Changing a nanobody's interface with a Cryobacterium zinc finger protein

The starting design is a 123-residue nanobody that sets its three CDR loops against a mostly helical face of its target, a DksA/TraR C4-type zinc finger domain-containing protein from Cryobacterium.

Target sequence: MPSNPLTPDELHAFDLLLTEHRTEITDKIQGLADTFAGVQGARSDGSTDGAHDAEASSLRTEWSRMSKFQGEFATELDAIDRALARVADGSYGFCSRGGERIGQERLEYRPASELCIDCARQLESSRRR

Starting nanobody: QVQLQESGGGLVQAGGSLRVSCAASGRNAGAMYAAWFRQAPGKEREFLAAMGLLGTPYYGDSVRGRFTISRDYAKNSVDLQLDGLRPEDTAVYYCAASRRYPGVEDEEYYSYWGQGTQVTVSS

Co-folded model of the target and the binder:
């Protein structure tokens, strides 16, 4: 009989790990939102003439950087939430594309992985074409 | 926040055995990658063994075959069984942990550290 690739104790450990990572990422998202509100306030107060082109460029750069991090954190949060759902429905540890077991080292290194290394490589090749 | 507490150290005669235990407490403490290090007086801290969430052990070269690392999921502990102890094994034994896979041997990858437990091996 094929068994779950992880024991109940191992599944519970990864459930806790993913939950902790989720908390860490939601805290980062909140911290970024607070910083973003501060940047908005500074922009509202300071933009009255064209002599501040360098300052406006600096704020634009900071805004772009924050928006990039916001997107990255949101993507990571989505991946964590999908992994927690797979723990709950019993499919955690199986490749979502091919159904084979995800390698032990890959799960240790990237607990939110959905694909085995082979399927992940295939997906990357498809995107390049 | 996570706290690590070592226990099980003490004085033992050469050839004897001890079991040192590392208990983790705090938020989601059962989800920690853990390792044991030691530091003898006047020497650099030395990696001994590590344990991932999947129960696969990793051992440093100098202690392979004498020390055994194990995980107890129910107790949130990672233990190191020290067998065949020699006077040169005298050191402070430290538990270390990380919520991320740390590459195992480099102490800089571990974010949490216990205070250490003294193991003294007499001739």
């Amino acid at each position: 009989m094929p068994s779950n690739p992880l024991t109940p104790d191992e599944l519970h450990a990864f459930d806790l790990l993913l939950t902790e990572h989720r908390t860490e990422i939601t805290d980062k998202i909140q911290g970024l939102a607070d910083t973003f509100a501060g940047v908005q306030g500074a922009r509202s107060d300071g933009s009255t003439d064209g002599a501040h082109d360098a300052e406006a460029s600096s704020l634009r750069t900071e805004w772009s950087r924050m928006s990039k991090f916001q997107g990255e954190f949101a993507t990571e949060l989505d991946a964590i939430d999908r992994a927690l759902a797979r723990v709950a429905d019993g499919s955690y540890g199986f490749c979502s594309r091919g159904g084979e077991r995800i390698g032990q080292e890959r799960l240790e290194y990237r607990p939110a992985s959905e694909l085995c290394i082979d399927c992940a490589r295939q997906l990357e090749s498809s995107r390049r074409r | 926040q996570v706290q690590l507490q070592e226990s099980g150290g003490g004085l033992v005669q050469a050839g004897g055995s001890l079991r040192v235990s590392c208990a983790a407490s705090g938020r989601n403490a059962g989800a920690m990658y853990a390792a044991w290090f030691r530091q003898a007086p006047g020497k650099e801290r030395e990696f001994l063994a590590a344990m991932g969430l999947l129960g696969t052990p990793y051992y440093g070269d100098s202690v392979r075959g004498r020390f055994t690392i194990s995980r107890d999921y129910a107790k949130n502990s990672v233990d190191l069984q020290l067998d065949g102890l020699r006077p040169e094994d005298t050191a402070v034994y430290y538990c270390a942990a990380s919520r991320r896979y740390p590459g195992v041997e480099d102490e800089e990858y571990y974010s949490y550290w216990g205070q250490g437990t003294q193991v003294t091996v007499s001739s």

CDR1 lies along the target's L16, L17 and E20, CDR2 covers F14 and E108, and CDR3 reaches H21, E24 and Y109. Numbering is sequential along each chain. All structures, and the effects of all mutations, are computed rather than measured. Each mutant is built on and compared with the template, the best nanobody so far.

R99V replaces a CDR3 arginine that packs against the target's E20, forms a salt bridge with it, and hydrogen bonds through its backbone to H21. With R99V in place, the target is predicted to be engaged less well. No reliable pose emerges. Valine is uncharged and probably too short to cover the same surface.

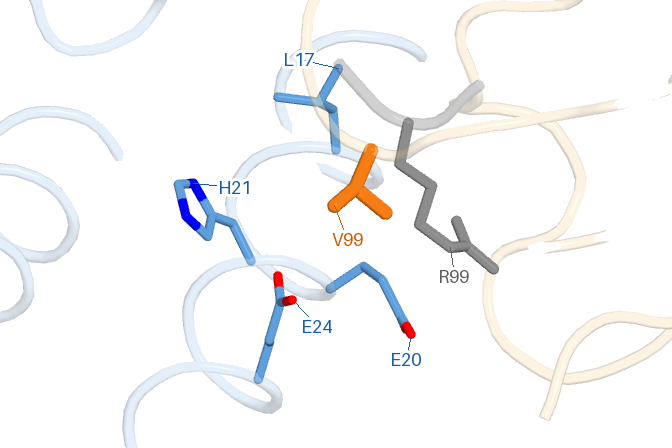
R99V near the target's L17, E20, H21 and E24, with the old side chain gray, the new one orange and target residues blue. Each close-up shows one of several predicted models, with close polar atoms joined by dashes; the description keeps to bonds found in a majority of the models.

R27H and R100T change arginines that form salt bridges with the target's E20 and E24, respectively; R100 also packs and hydrogen bonds with H21. The predicted effect is much weaker binding. The pose is uncertain, and losing positive charge beside these glutamates may be responsible, though neither mutation is isolated.

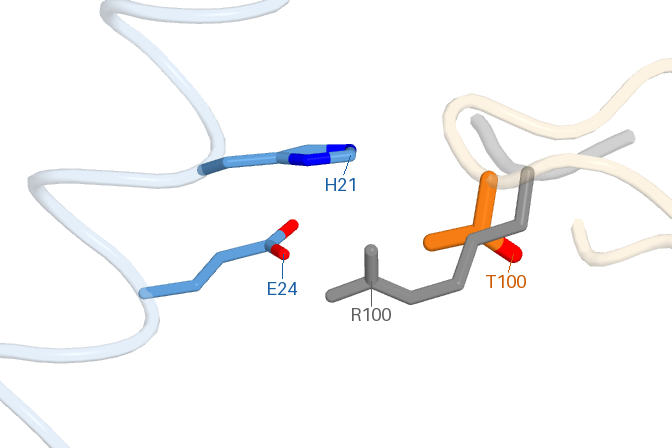
R100T beside the target's H21 and E24.

Y33K and Y101H replace tyrosines. Y33, in CDR1, packs against the target's L17 and E108 and hydrogen bonds to the E108 backbone, while Y101, in CDR3, rests on the target's E108 and Y109. This form is predicted to grip less tightly. It has no dependable pose, perhaps because the replacements offer less nonpolar ring surface.

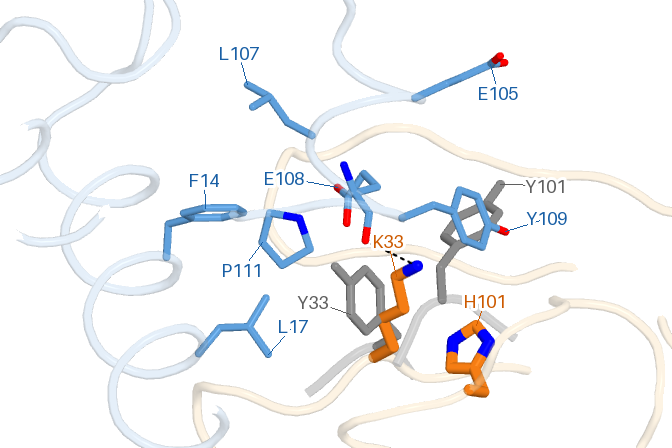
Y33K and Y101H with the target's L17, E108 and Y109.

Y33A comes with L54E, which changes a CDR2 leucine nestled among the target's L6, E10, F14, Q104 and E108. Binding is expected to decrease sharply. The mutant cannot be placed with confidence. Alanine removes the ring, and glutamate brings negative charge to a greasy patch edged with acids, so either could be costly.

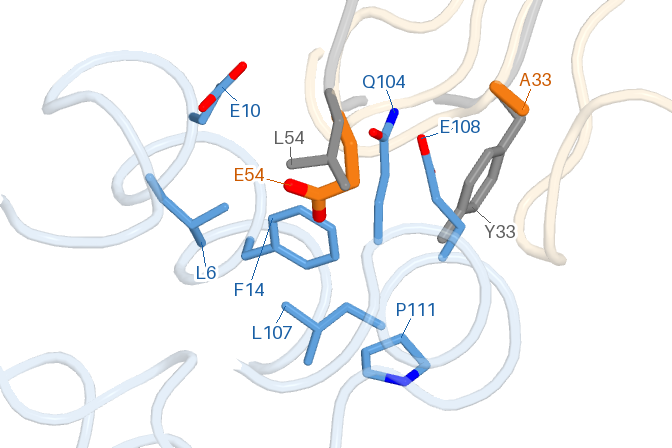
L54E and Y33A, laid onto the template's pose, near the target's L6, E10, F14 and E108.

Y33I alone changes the tyrosine lying against the target's L17 and E108. For this nanobody, it is predicted to hinder binding greatly. No trustworthy pose results, suggesting that hydrophobic bulk cannot stand in for a flat ring with a hydrogen-bonding tip.

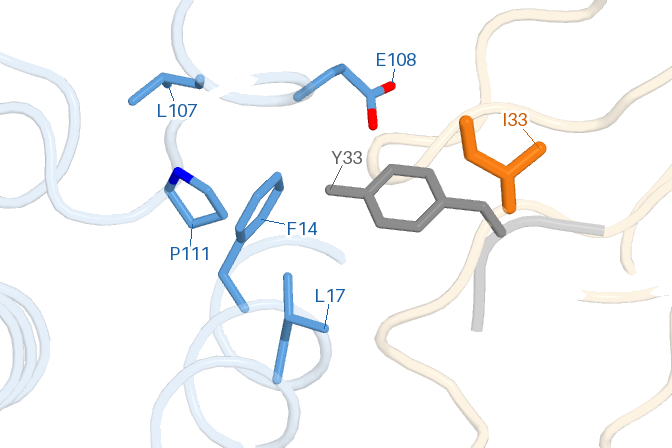
Y33I, laid onto the template's pose, near the target's F14, L17 and E108.

L54V and T56N alter the leucine by the target's F14 and a threonine that hydrogen bonds to its Q104. With both in place, modelled engagement is far poorer. The pose is again unresolved. Valine may underfill the leucine's patch, but asparagine could also contribute.

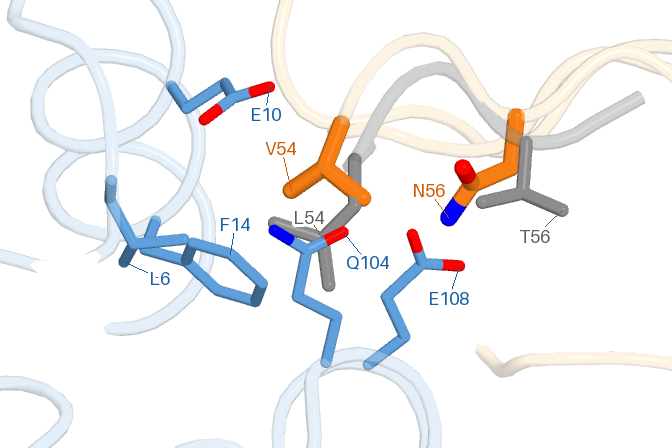
L54V and T56N among the target's L6, E10, F14, Q104 and E108.

P102K replaces a CDR3 proline with no steady target contact. The predicted effect is much stronger binding, and this mutant becomes the template. The lysine only grazes the target's Y109, too little to explain the gain. Removing proline may free the loop, or positive charge may suit the acidic surface.

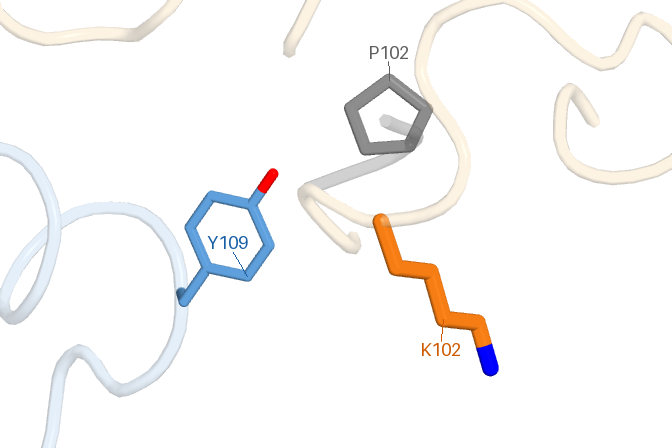
P102K beside the target's Y109.

Y33S puts a small polar residue in place of the tyrosine on the target's L17 and E108. This form is predicted to grip far less tightly. S33 makes no steady contact, and the nanobody's R100 loses a salt bridge to the target's E76, although K102 now packs on the target's Y109. A hydroxyl apparently achieves little without the ring to position it.

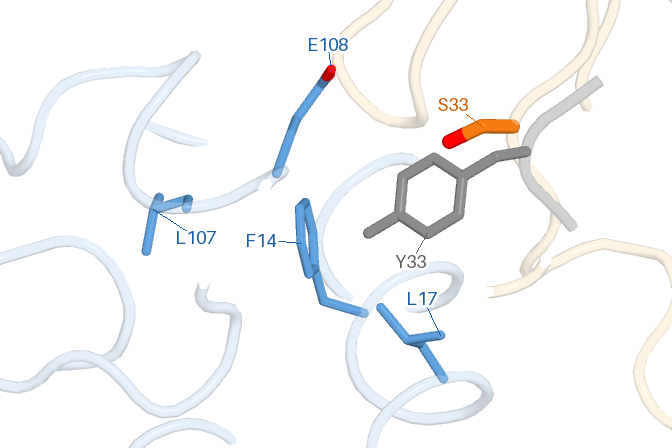
Y33S near the target's F14, L17, L107 and E108.

R99F changes the arginine paired with the target's E20, and Y110L a CDR3 tyrosine with no steady contact. Binding is expected to increase, and both mutations enter the template. F99 packs on the target's L17 and E20 and keeps the backbone bond to H21, while L110 makes no steady contact. Y33 trades packing on the target's E108 for another hydrogen bond to it, K102 settles against Y109, and R100 loses its link to E76. Covering L17 plausibly repays the lost charge, though Y110L may share the credit.

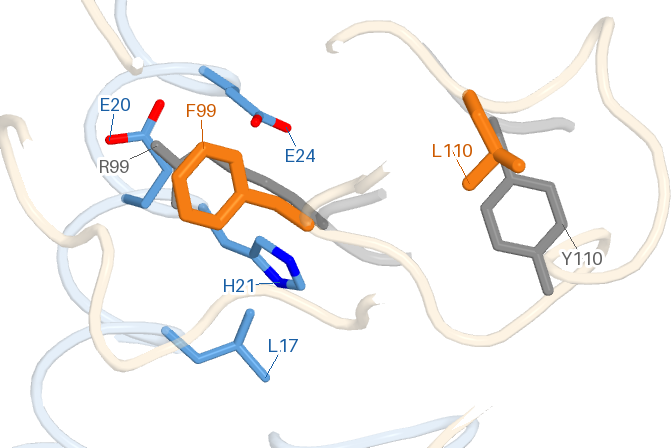
R99F and Y110L, with the target's L17, E20, H21 and E24.

N28I replaces a CDR1 asparagine that packs on the target's L16 and E20 and hydrogen bonds to E20; G52R replaces a CDR2 glycine that skims its E108. The pair is predicted to hinder binding severely. R52 forms a salt bridge with the target's E108, but the pose shifts, I28 loses contact, and the nanobody's A31 and Y33 leave the target's L17. A new salt bridge seems poor compensation for disturbed packing.

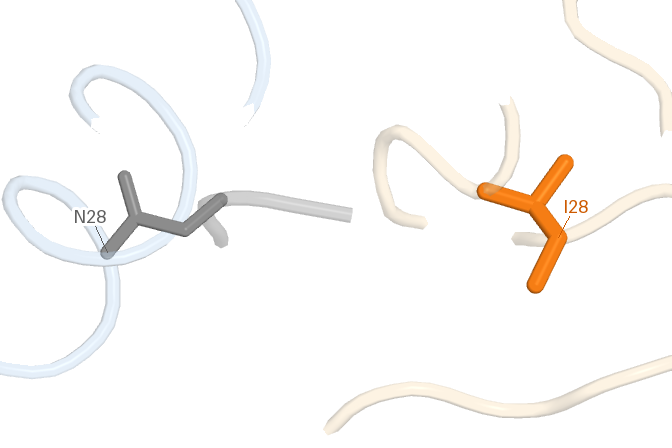
N28I, with the template laid onto the new pose and no target residue close enough to draw.

R100Y changes the arginine that holds the target's H21 and E24. With it in place, predicted engagement is much worse. Y100 still packs on H21 and makes a backbone hydrogen bond to E24, but the salt bridge is gone, the pose shifts, and F99 leaves the target's L17. The arginine probably anchors this edge of the interface.

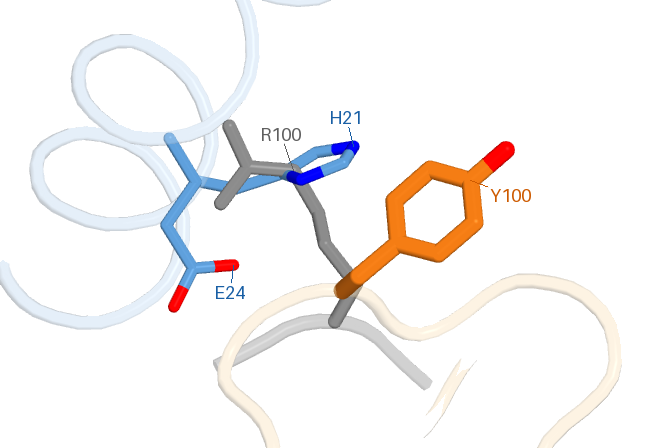
R100Y by the target's H21 and E24, with the template laid onto the new pose.

G30S and T56I alter residues with only glancing contacts, G30 to the target's A13 and L16, and T56 to its Q104 and E108. The computed effect is much weaker binding. S30 remains marginal and I56 packs on Q104, while the nanobody's L54 loses the target's L6. These small changes do not readily explain so large a drop.

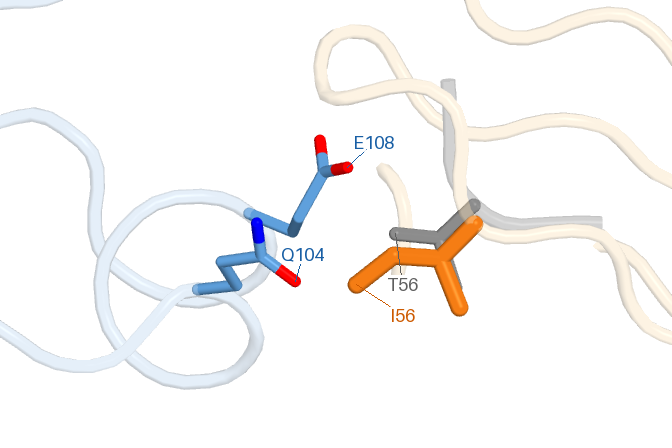
T56I near the target's Q104 and E108.

A31G trims an alanine packed on the target's L16 and L17, and Y58K replaces a CDR2 tyrosine with no steady contact. This form is predicted to grip more tightly and becomes the template. G31 only brushes the helix, while K58 hydrogen bonds to the target's Y109. That bond may drive the gain, but glycine could also let CDR1 settle differently.

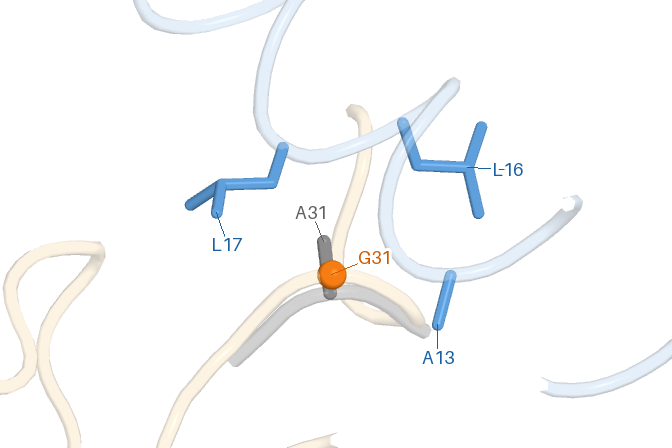
A31G beside the target's A13, L16 and L17.

Y101F removes the hydroxyl from the ring resting on the target's E108 and Y109, and E108D shortens the nanobody's own E108, which has no steady contact. Binding is expected to stay about level, so the template is unchanged. F101 packs as the tyrosine does and D108 makes no steady contact, suggesting that the hydroxyl is dispensable.

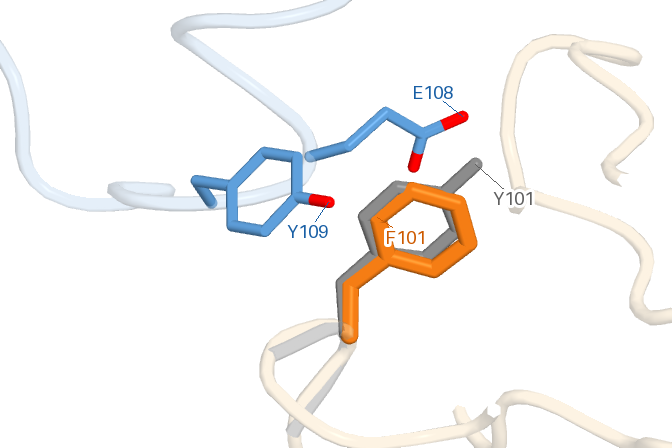
Y101F against the target's E108 and Y109.

L53F enlarges a leucine that packs on the target's A13, F14 and L17 and bonds through its backbone to E108. F99W enlarges the ring on the target's L17 and E20. Together they are predicted to hinder binding greatly. No reliable pose is found, and either larger residue might crowd the area around L17.

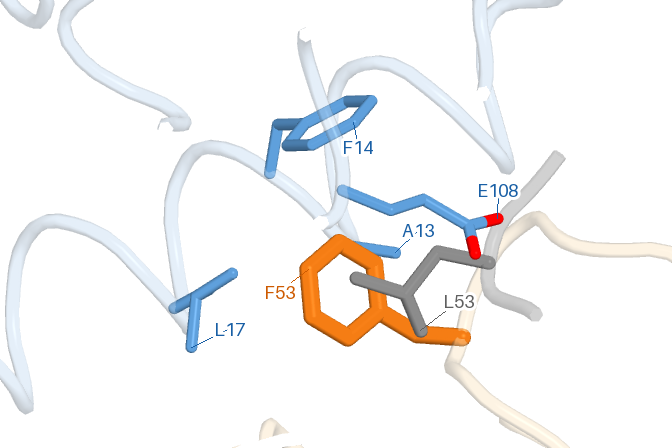
L53F among the target's A13, F14, L17 and E108.

G30D changes the glycine skimming the target's A13 and L16, and F99S the ring on its L17 and E20. With these in place, modelled engagement is worse. D30 packs on L16, and S99 hydrogen bonds to E24 and keeps the backbone bond to H21, but no longer covers L17 or E20. The lost packing, or added negative charge near an acidic helix, may be the cause.

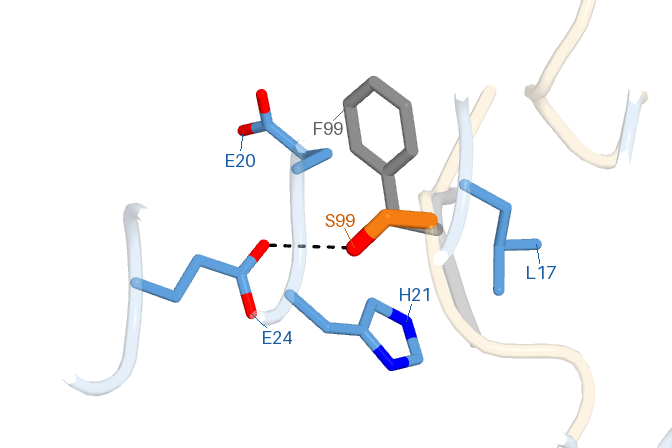
F99S near the target's L17, E20, H21 and E24.

The best design carries A31G, Y58K, R99F, P102K and Y110L. It has a confidently modelled interface and is predicted to bind far better than the starting nanobody.

Final nanobody: QVQLQESGGGLVQAGGSLRVSCAASGRNAGGMYAAWFRQAPGKEREFLAAMGLLGTPKYGDSVRGRFTISRDYAKNSVDLQLDGLRPEDTAVYYCAASFRYKGVEDEEYLSYWGQGTQVTVSS

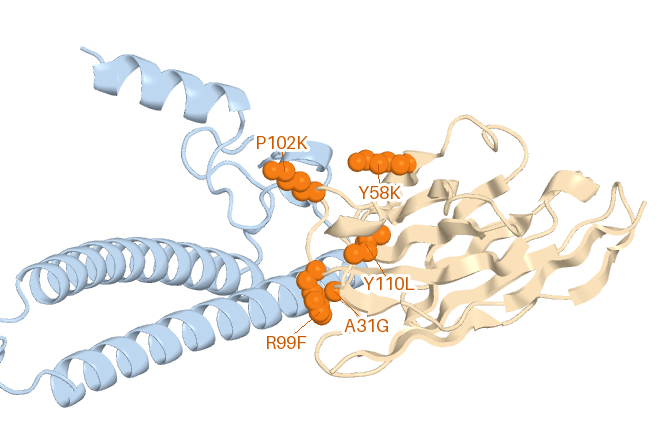
The final complex, with the target pale blue, the nanobody pale orange and side chains that differ from the start as orange spheres.

Against this target, the predictions favor close nonpolar packing around F14 and L17, bordered by polar and positive groups. On the nanobody, that means tyrosine at 33, leucines at 53 and 54, phenylalanine at 99, and tyrosine or phenylalanine at 101. R100 pairs with the target's E24, R27 and N28 meet its E20, and lysines at 58 and 102 reach its Y109. The evidence is firmest for Y33, R100 and K102, where single mutations isolate the effect.

The predictions disfavor replacing Y33, removing the charge at 100, or putting a small residue at 99. Less certainly, because these changes come in pairs, they argue against resizing the CDR2 leucines, adding acids at 30 or 54, and giving side chains to the glycines at 30 and 52.